Engineer: The target is a helix-turn-helix transcriptional regulator from Endozoicomonas atrinae.

Target sequence: MGIERLIDTECLLQWTGYATLDELERFLKRQNIRYAKTGKDRLVTTQAAIDACFLQLPGNTEDDELIRAAEVEKLTGLNRMAIHRAERDGKFPNRIQIGPRSVAWKRSEITAWVEHRRLG

Starting minibinder: NSVSYLYNIAGLQRLINKLERERKRLKIRLKAISGDDKKRSREIIAELRFVSFFIKYYKKRLKELKAA

The two are predicted to dock like this:
Amino acid sequence: MGIERLIDTECLLQWTGYATLDELERFLKRQNIRYAKTGKDRLVTTQAAIDACFLQLPGNTEDDELIRAAEVEKLTGLNRMAIHRAERDGKFPNRIQIGPRSVAWKRSEITAWVEHRRLG
Amino acid sequence: NSVSYLYNIAGLQRLINKLERERKRLKIRLKAISGDDKKRSREIIAELRFVSFFIKYYKKRLKELKAA
């Protein structure tokens, strides 16, 4: 396993391009990155905190949720035949084989597809 | 979601894909911002720099896992 890595203020300023600690702290709060203040002029975080932040981006927990055809029908308003047609058209989210006779979809991909169609 | 997920090839690939989508969204937002809104543009540029750095970081880790 990797060693947990402390990431100091200088790295964070360099990676963001900010010039001041106040700007950096506002950035960390906006990104929901956990950090510690170890003095007036120091902010410290960890690689694990940054990893956790990225896992929480839009489609985070819901991106990992797999849903079955019944929930897909509920979210899209399509019945099974219409879902099959949408898949054939090539723009519908791909199904995921989760067992010999079992398929699922990523919830976030289904909701994104629905939002795209409502706008169009 | 557990960060241990990031210690396998599938998990890293999914994270990299998510970050690339986020970078694309940030670029679209940057183009949509008025040229006079310098503060908002700087915030998005900082986010782009940060995300771009970590895409490169995670891609390097993915190569290391595939080589192991």
């Amino acid at each position: 396993m990797g060693i947990e890595r402390l990431i100091d203020t200088e790295c964070l300023l360099q990676w963001t391009g900010y010039a001041t600690l106040d700007e950096l702290e506002r950035f960390l709060k906006r990104q929901n990155i956990r950090y510690a203040k170890t003095g007036k002029d120091r902010l410290v975080t960890t690689q694990a905190a940054i990893d956790a932040c990225f896992l929480q981006l839009p489609g985070n927990t819901e991106d990992d949720e797999l849903i079955r055809a019944a929930e897909v029908e509920k979210l899209t308003g399509l019945n099974r035949m219409a879902i099959h047609r949408a898949e054939r058209d090539g723009k519908f989210p791909n199904r995921i084989q989760i067992g010999p006779r079992s398929v699922a979809w990523k919830r976030s991909e289904i909701t994104a597809w629905v939002e795209h169609r409502r706008l169009g | 979601n557990s960060v241990s997920y990031l210690y396998n090839i599938a998990g890293l690939q999914r994270l990299i894909n998510k970050l690339e989508r986020e970078r694309k969204r940030l670029k679209i937002r940057l183009k949509a911002i008025s040229g006079d809104d310098k503060k908002r543009s700087r915030e998005i540029i900082a986010e782009l720099r940060f995300v771009s750095f970590f895409i490169k970081y995670y891609k390097k880790r993915l190569k290391e896992l595939k080589a192991a």

Analyst: All structures and binding outcomes here are computed, not measured.

Engineer: Do the binder replacements Phe50Met and Tyr57Leu leave affinity intact?

Analyst: No, predicted affinity drops sharply. In helix 3, Phe50 sits among the target's Trp15, Phe27, Ile33, Ile50 and Phe54, while Tyr57 meets its Gln47. Losing both rings may leave too little hydrophobic surface, but the candidate has no reliable placement to inspect.

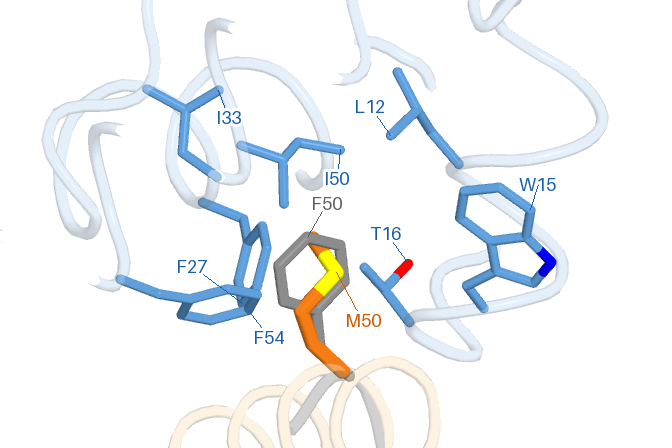
Phe50Met overlaid on the earlier pose near target Trp15, Phe27 and Phe54, with the old side chain gray, the new orange and target residues blue. Dashes in these pictures mark polar contacts in a single prediction; the description keeps to bonds found in a majority of the models.

Engineer: Would a candidate with Ile28Arg, Phe53His and Phe54His bind better or worse than the baseline?

Analyst: Better, by prediction, so it becomes the baseline. Both helix 3 histidines keep the phenylalanines' contacts: target Trp15 for each, plus Ile50 and Phe54 for His54. Position 28, in helix 2, stays unengaged. These contacts don't explain the gain.

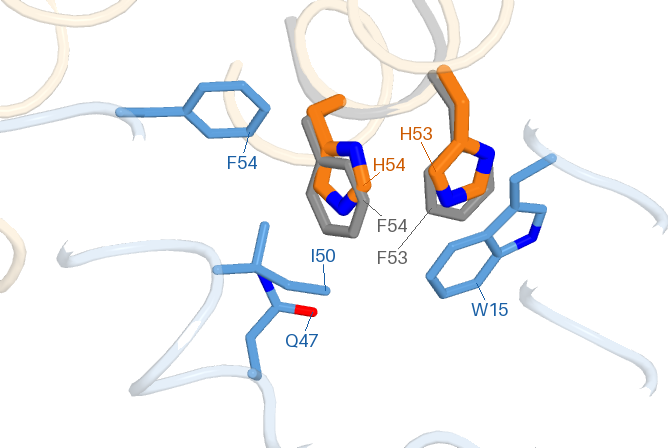
Phe53His and Phe54His beside target Trp15, Ile50 and Phe54.

Engineer: What happens to affinity with Leu6Phe, Leu19Lys, Arg28Glu and His53Met?

Analyst: Predicted affinity falls steeply, and the placement becomes uncertain. In the baseline, helix 1's Leu6 touches target Asp51, helix 2's Leu19 touches Phe54, and His53 touches Trp15. A charged lysine against that phenylalanine is one plausible cause.

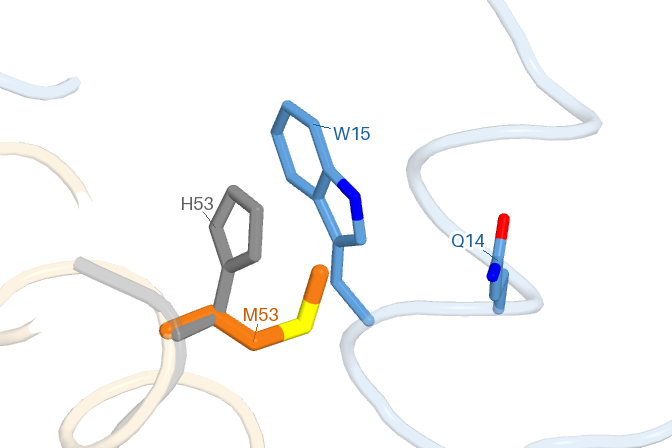
His53Met overlaid on the earlier pose near target Gln14 and Trp15.

Engineer: Do Asn8Thr, Glu22Tyr, Glu47Leu and Leu48Ile reduce affinity?

Analyst: No, they raise predicted affinity, and all carry forward. In helix 3, Leu47 gives up glutamate's hydrogen bond to target Gln31 but still touches it and reaches Phe27, perhaps extending the hydrophobic patch. Tyr22 keeps helix 2 against target Leu57, and positions 8 and 48 stay unengaged. No single replacement can take the credit.

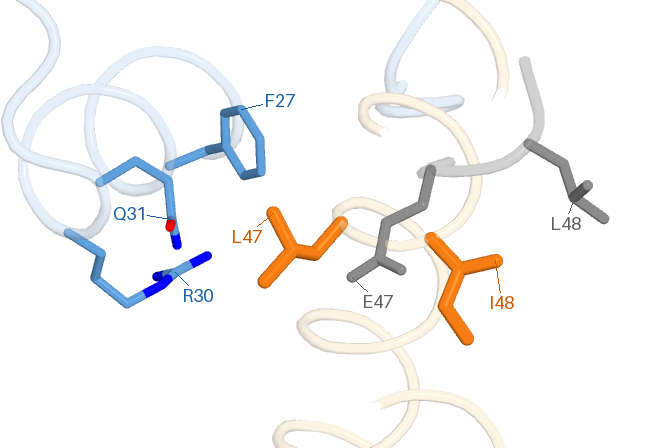
Glu47Leu and Leu48Ile with target Phe27, Arg30 and Gln31.

Engineer: If the baseline acquires Val3Glu, Lys24Arg and Lys31Ala, which way does binding move?

Analyst: Probably nowhere; the prediction stays flat, and so the baseline stays. Glu3, in helix 1, loses valine's faint contact with target Ala48, Asp51 and Leu55. The two helix 2 positions have no lasting contact either way.

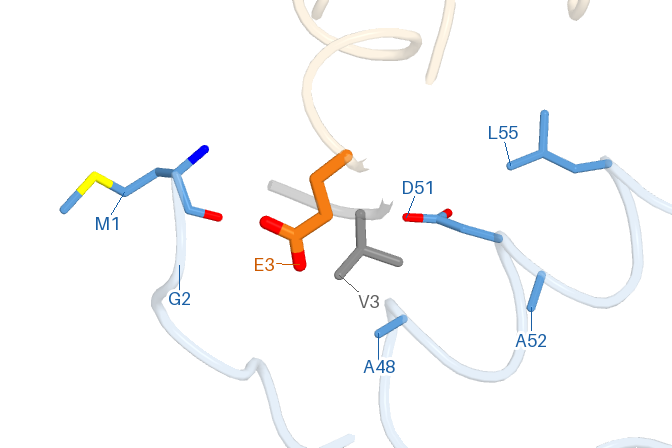
Val3Glu near target Ala48, Asp51 and Leu55.

Engineer: Do Tyr5Leu and Arg29Gln leave affinity intact?

Analyst: Predicted affinity actually increases, making this the baseline. Neither position, in helices 1 and 2 respectively, engages the target before or after. The binder's loop residue Tyr7 now touches and hydrogen-bonds to target Asp51, so the benefit may be indirect.

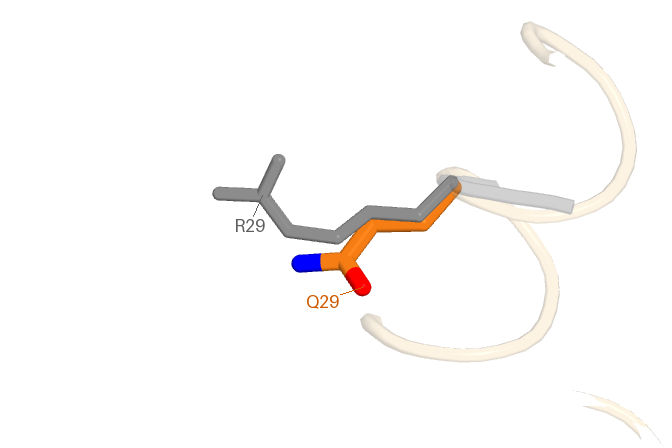
Arg29Gln, with no target residue close enough to draw.

Engineer: I'm deciding whether to order the candidate with Leu15Trp, Leu19Asp, Arg21Met and Arg49Asn. How does it compare with the baseline?

Analyst: It binds much worse, as modelled. Both helix 2 leucines lie against target Phe54; binder Trp15 moves to target Leu55, and Asp19 only grazes the ring. In helix 3, Asn49 largely loses arginine's contact with target Thr16 and Gly17. The binder shifts, perhaps because aspartate suits a hydrophobic surface poorly.

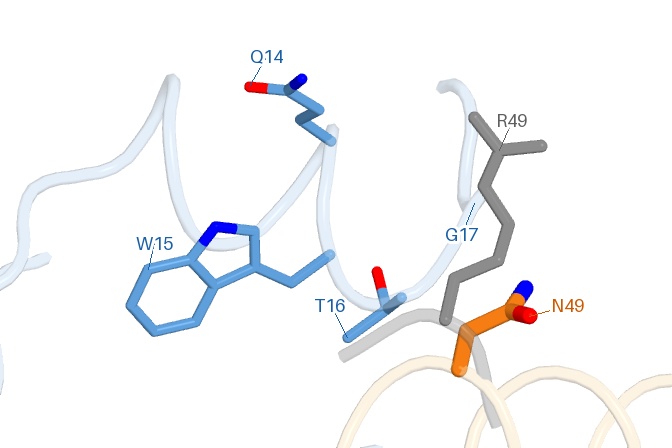
Arg49Asn near target Trp15, Thr16 and Gly17.

Engineer: What happens to affinity with Tyr7Ala, Lys24Arg, Ser52Thr and His54Gln?

Analyst: It is predicted to fall. Ala7 cannot make tyrosine's hydrogen bond to target Asp51 and loses contact altogether. Gln54 trades target Trp15 for a hydrogen bond to Gln47, while positions 24 and 52 remain unengaged. Either lost contact could matter.

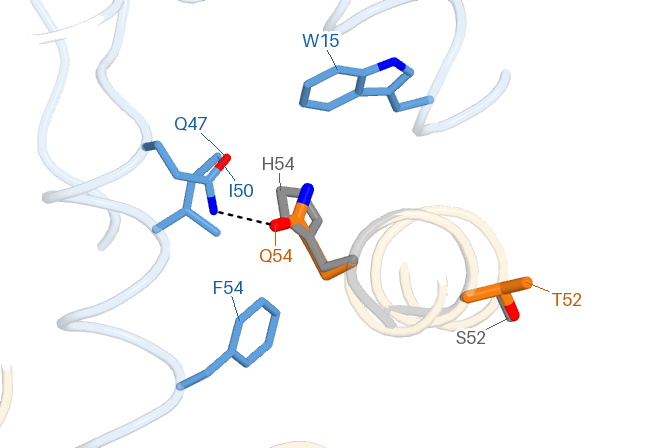
His54Gln and Ser52Thr near target Trp15 and Gln47, with the old binder overlaid on the new pose.

Engineer: Do Arg42Tyr, Leu47Ile, Phe50Glu and His54Leu reduce affinity?

Analyst: Yes, greatly, in the prediction, and no dependable arrangement emerges. All four lie in helix 3. Glutamate would put a charge into the hydrophobic pocket Phe50 fills, which seems the likeliest problem.

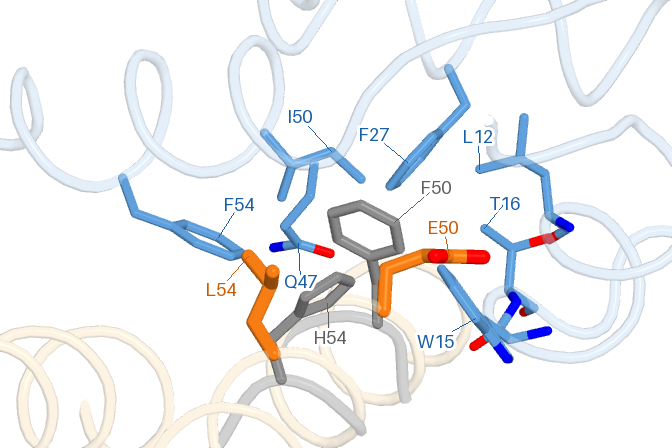
Phe50Glu and His54Leu overlaid on the earlier pose near target Trp15, Phe27 and Phe54.

Engineer: If the baseline acquires Phe50Ala and His53Arg, which way does binding move?

Analyst: Far downward, most likely, with no trustworthy modelled placement. Both original rings touch target Trp15. Alanine would leave the pocket mostly empty, though the arginine may contribute too.

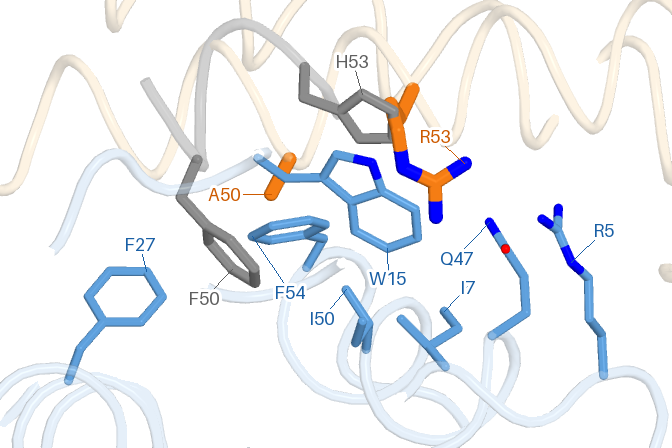
Phe50Ala and His53Arg with target Trp15, Phe27 and Phe54.

Engineer: Do Arg49Lys, Phe50Met and His53Trp leave affinity intact?

Analyst: No, predicted affinity drops. Met50 still reaches target Phe27, Ile33 and Phe54 but loses Trp15, Thr16 and Ile50, along with the backbone hydrogen bond to Trp15. Lys49 only brushes arginine's partners, while Trp53 keeps its contact. Methionine seems to fill the pocket incompletely.

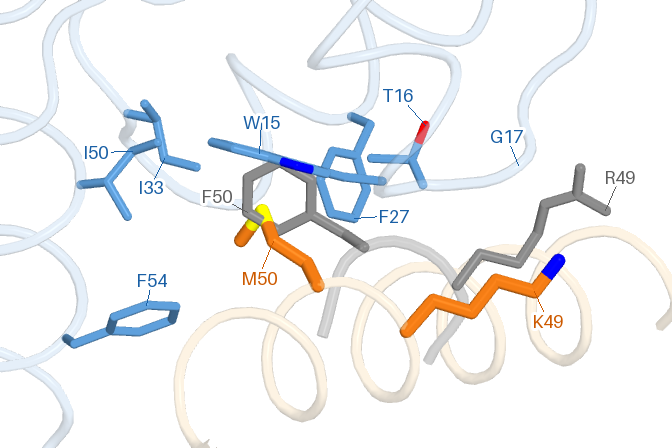
Phe50Met and Arg49Lys with target Trp15, Thr16 and Phe27.

Engineer: Does a candidate with Lys18Gln, Lys24Tyr and Ala46Ile bind more or less tightly than the baseline?

Analyst: Far less tightly, by prediction. Helix 2's Lys18 hydrogen-bonds to the target backbone at Phe54, Leu55 and Leu57; uncharged Gln18 bonds at Gly59 instead. Tyr24 finds new contacts around target Ile98, and helix 3's Ile46 adds Phe27 to alanine's Thr16 and Tyr18. Yet binder Arg49 loses its contacts and Phe50 its backbone bond, which may outweigh the additions.

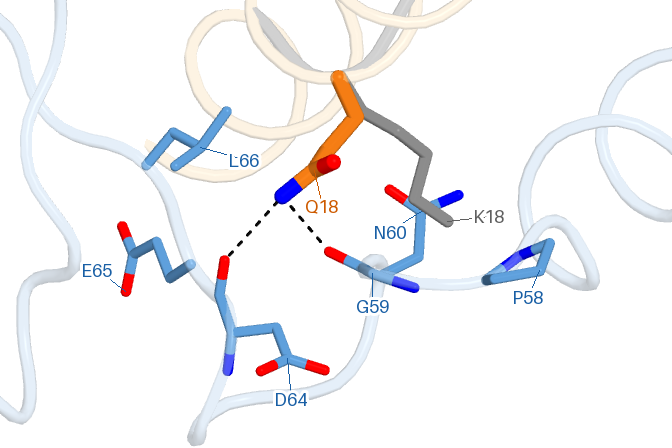
Lys18Gln near target Gly59, Asn60 and Leu66, with the old binder overlaid on the new pose.

Engineer: What happens to affinity with Leu15Phe, Tyr22His, Phe50Trp and His53Phe?

Analyst: It falls heavily in the prediction. All four keep their side-chain partners, with Trp50 adding target Leu12 and Phe15 adding Leu55. However, the binder shifts, losing position 50's backbone bond and Tyr7's hold on target Asp51. The larger rings may be too bulky.

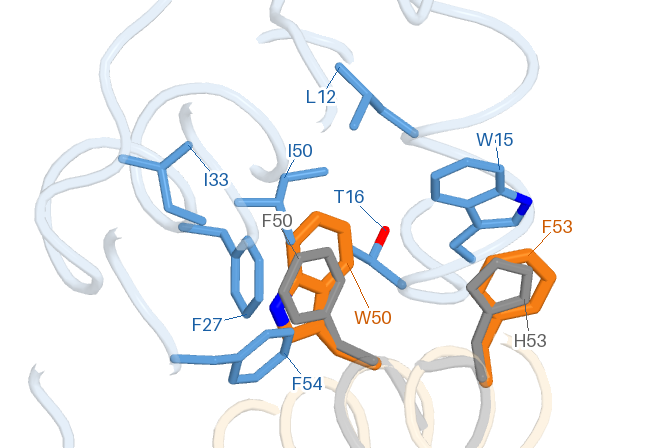
Phe50Trp and His53Phe near target Leu12 and Trp15, with the old binder overlaid on the new pose.

Engineer: Do Leu6Glu, Lys18Arg, Phe50Tyr and Tyr58Asn reduce affinity?

Analyst: Yes, the predicted loss is large. Glu6 leaves target Asp51 and Leu55, possibly repelled by the aspartate. In helix 3, Asn58 loses tyrosine's hydrogen bond to Asp51 and contact with target Phe54. Arg18 keeps lysine's backbone bond only at Leu55, and Tyr50 stays in the pocket without its backbone bond.

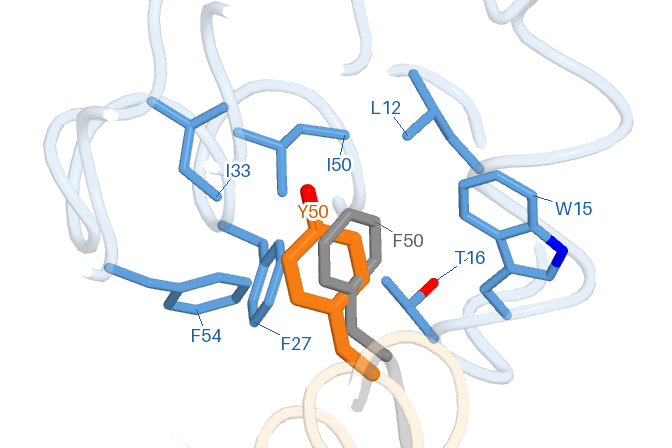
Phe50Tyr among target Trp15, Phe27 and Phe54.

Engineer: If the baseline acquires Leu15Trp, Arg28Asn and His54Trp, which way does binding move?

Analyst: Downward, the prediction says. Binder Trp15 adds target Leu55, and Trp54 adds Ile7 and Gln47, while Asn28 loses a marginal contact. But binder Phe50 loses its side-chain contact with target Trp15, suggesting the extra bulk disturbs the fit.

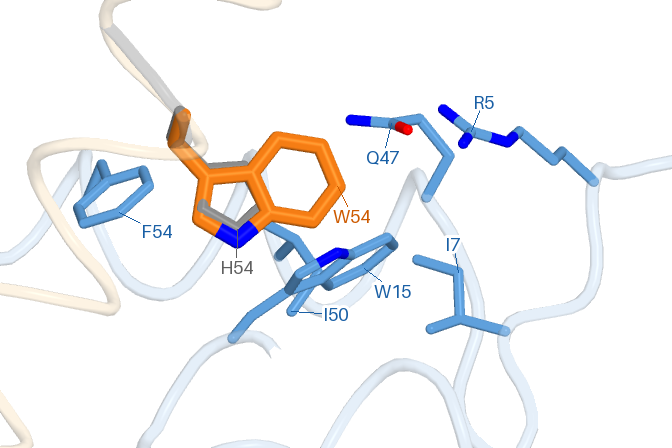
His54Trp near target Ile7, Trp15 and Gln47, with the old binder overlaid on the new pose.

Engineer: Do Tyr7Lys, Phe50Ser, Tyr57Leu and Tyr58Gln leave affinity intact?

Analyst: No, predicted affinity plunges, and the placement is unreliable. The candidate removes the pocket ring, the ring against target Gln47, and both tyrosines bonded to Asp51. Small, polar serine is presumably a poor pocket filler.

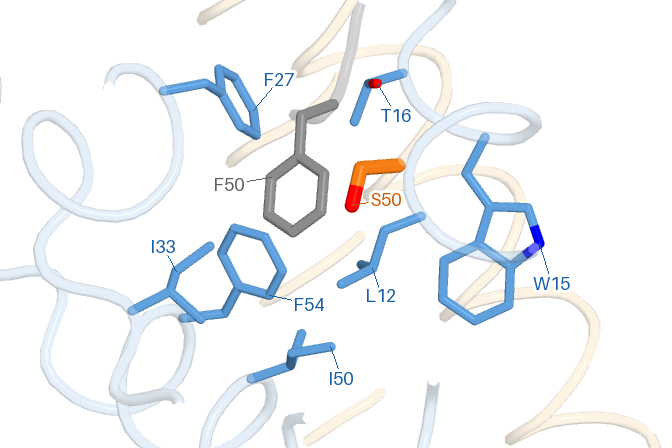
Phe50Ser among target Trp15, Phe27 and Phe54.

Engineer: I'm weighing a candidate with Arg25Lys, Arg49His and Tyr57Ile. Is it a stronger or weaker binder than the baseline?

Analyst: Weaker; predicted binding drops. His49 keeps target Thr16 but loses Gly17, and Ile57 loses Gln47, perhaps because both are shorter. Helix 2's Lys25 gives up only faint contacts. Binder Tyr7 also releases target Asp51.

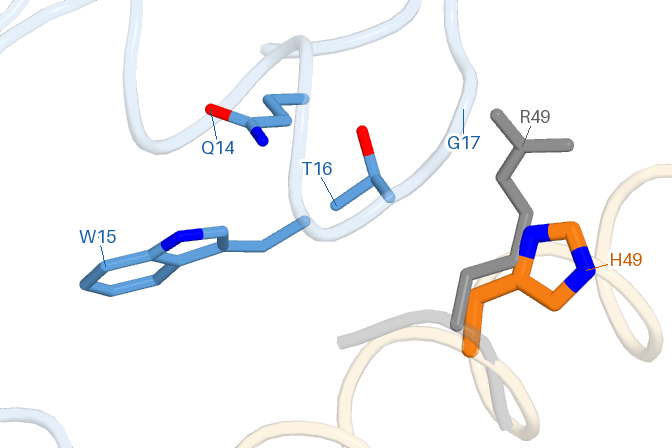
Arg49His beside target Thr16 and Gly17.

Engineer: What happens to affinity with Glu20Gln, Lys24Arg, His54Gln and Lys60Glu?

Analyst: Predicted affinity holds steady, and the baseline stands. Gln54 again swaps target Trp15 for a hydrogen bond to Gln47, keeping Ile50 and Phe54; the others stay unengaged. This suggests the earlier candidate containing His54Gln suffered mainly from Tyr7Ala, though Ser52Thr isn't excluded.

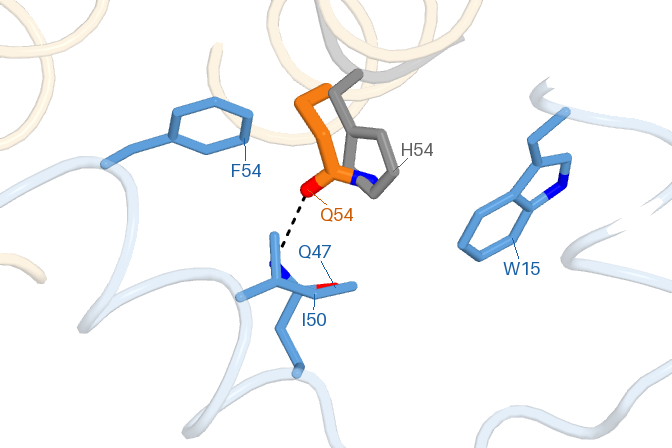
His54Gln with target Trp15, Gln47, Ile50 and Phe54.

Engineer: Do Tyr22His and Glu43Asp reduce affinity?

Analyst: No, predicted affinity is about the same, so neither carries forward. His22 still meets target Leu57. In helix 3, Asp43 keeps the negative charge and the salt bridge to target Arg30, adding a hydrogen bond to Tyr18.

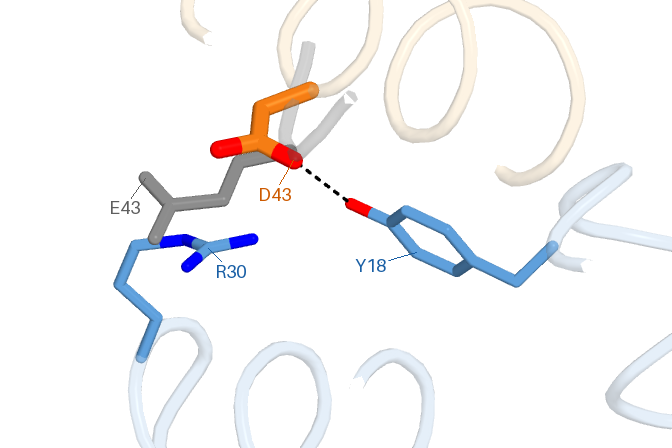
Glu43Asp with target Tyr18 and Arg30.

Engineer: Which design is best overall?

Analyst: The baseline carrying Tyr5Leu, Asn8Thr, Glu22Tyr, Ile28Arg, Arg29Gln, Glu47Leu, Leu48Ile, Phe53His and Phe54His. It is predicted to bind far better than the start, with a confidently modelled interface.

Final sequence: NSVSLLYTIAGLQRLINKLERYRKRLKRQLKAISGDDKKRSREIIALIRFVSHHIKYYKKRLKELKAA

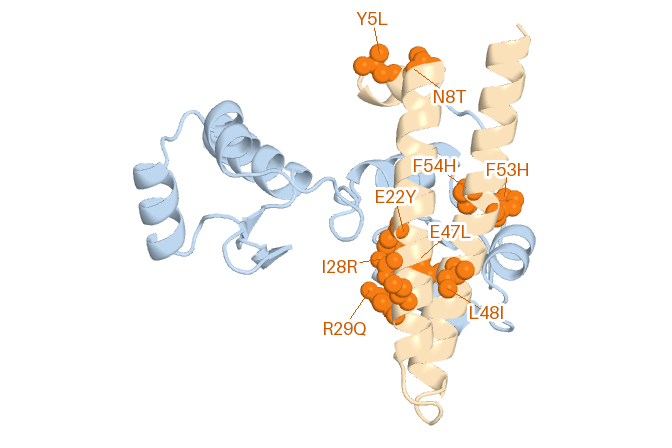
The final complex, with the target pale blue, the binder pale orange and side chains that differ from the start as orange spheres.

Engineer: What does this target want from a binder?

Analyst: The predictions favor phenylalanine at binder position 50, in the pocket lined by target Trp15, Phe27, Ile33, Ile50 and Phe54. Every candidate changing it fares worse, though always alongside other replacements.

Around it, they favor leucines at 15 and 19 against target Phe54, Leu47 against Phe27, and Leu6 against Asp51 and Leu55. Binder Tyr7 and Tyr58 supply hydrogen bonds to Asp51, Lys18 bonds to the target backbone, Arg49 reaches Thr16 and Gly17, and Tyr57 meets Gln47. Histidine suits 53, and there appears to be room for histidine or glutamine at 54, tyrosine or histidine at 22, and either acid at 43, facing target Arg30.

They argue against charges at 6, 19 or 50, against stripping away the tyrosines around target Asp51, and against bulkier side chains at 15, 50 or 54, where extra contacts come with weaker predicted binding.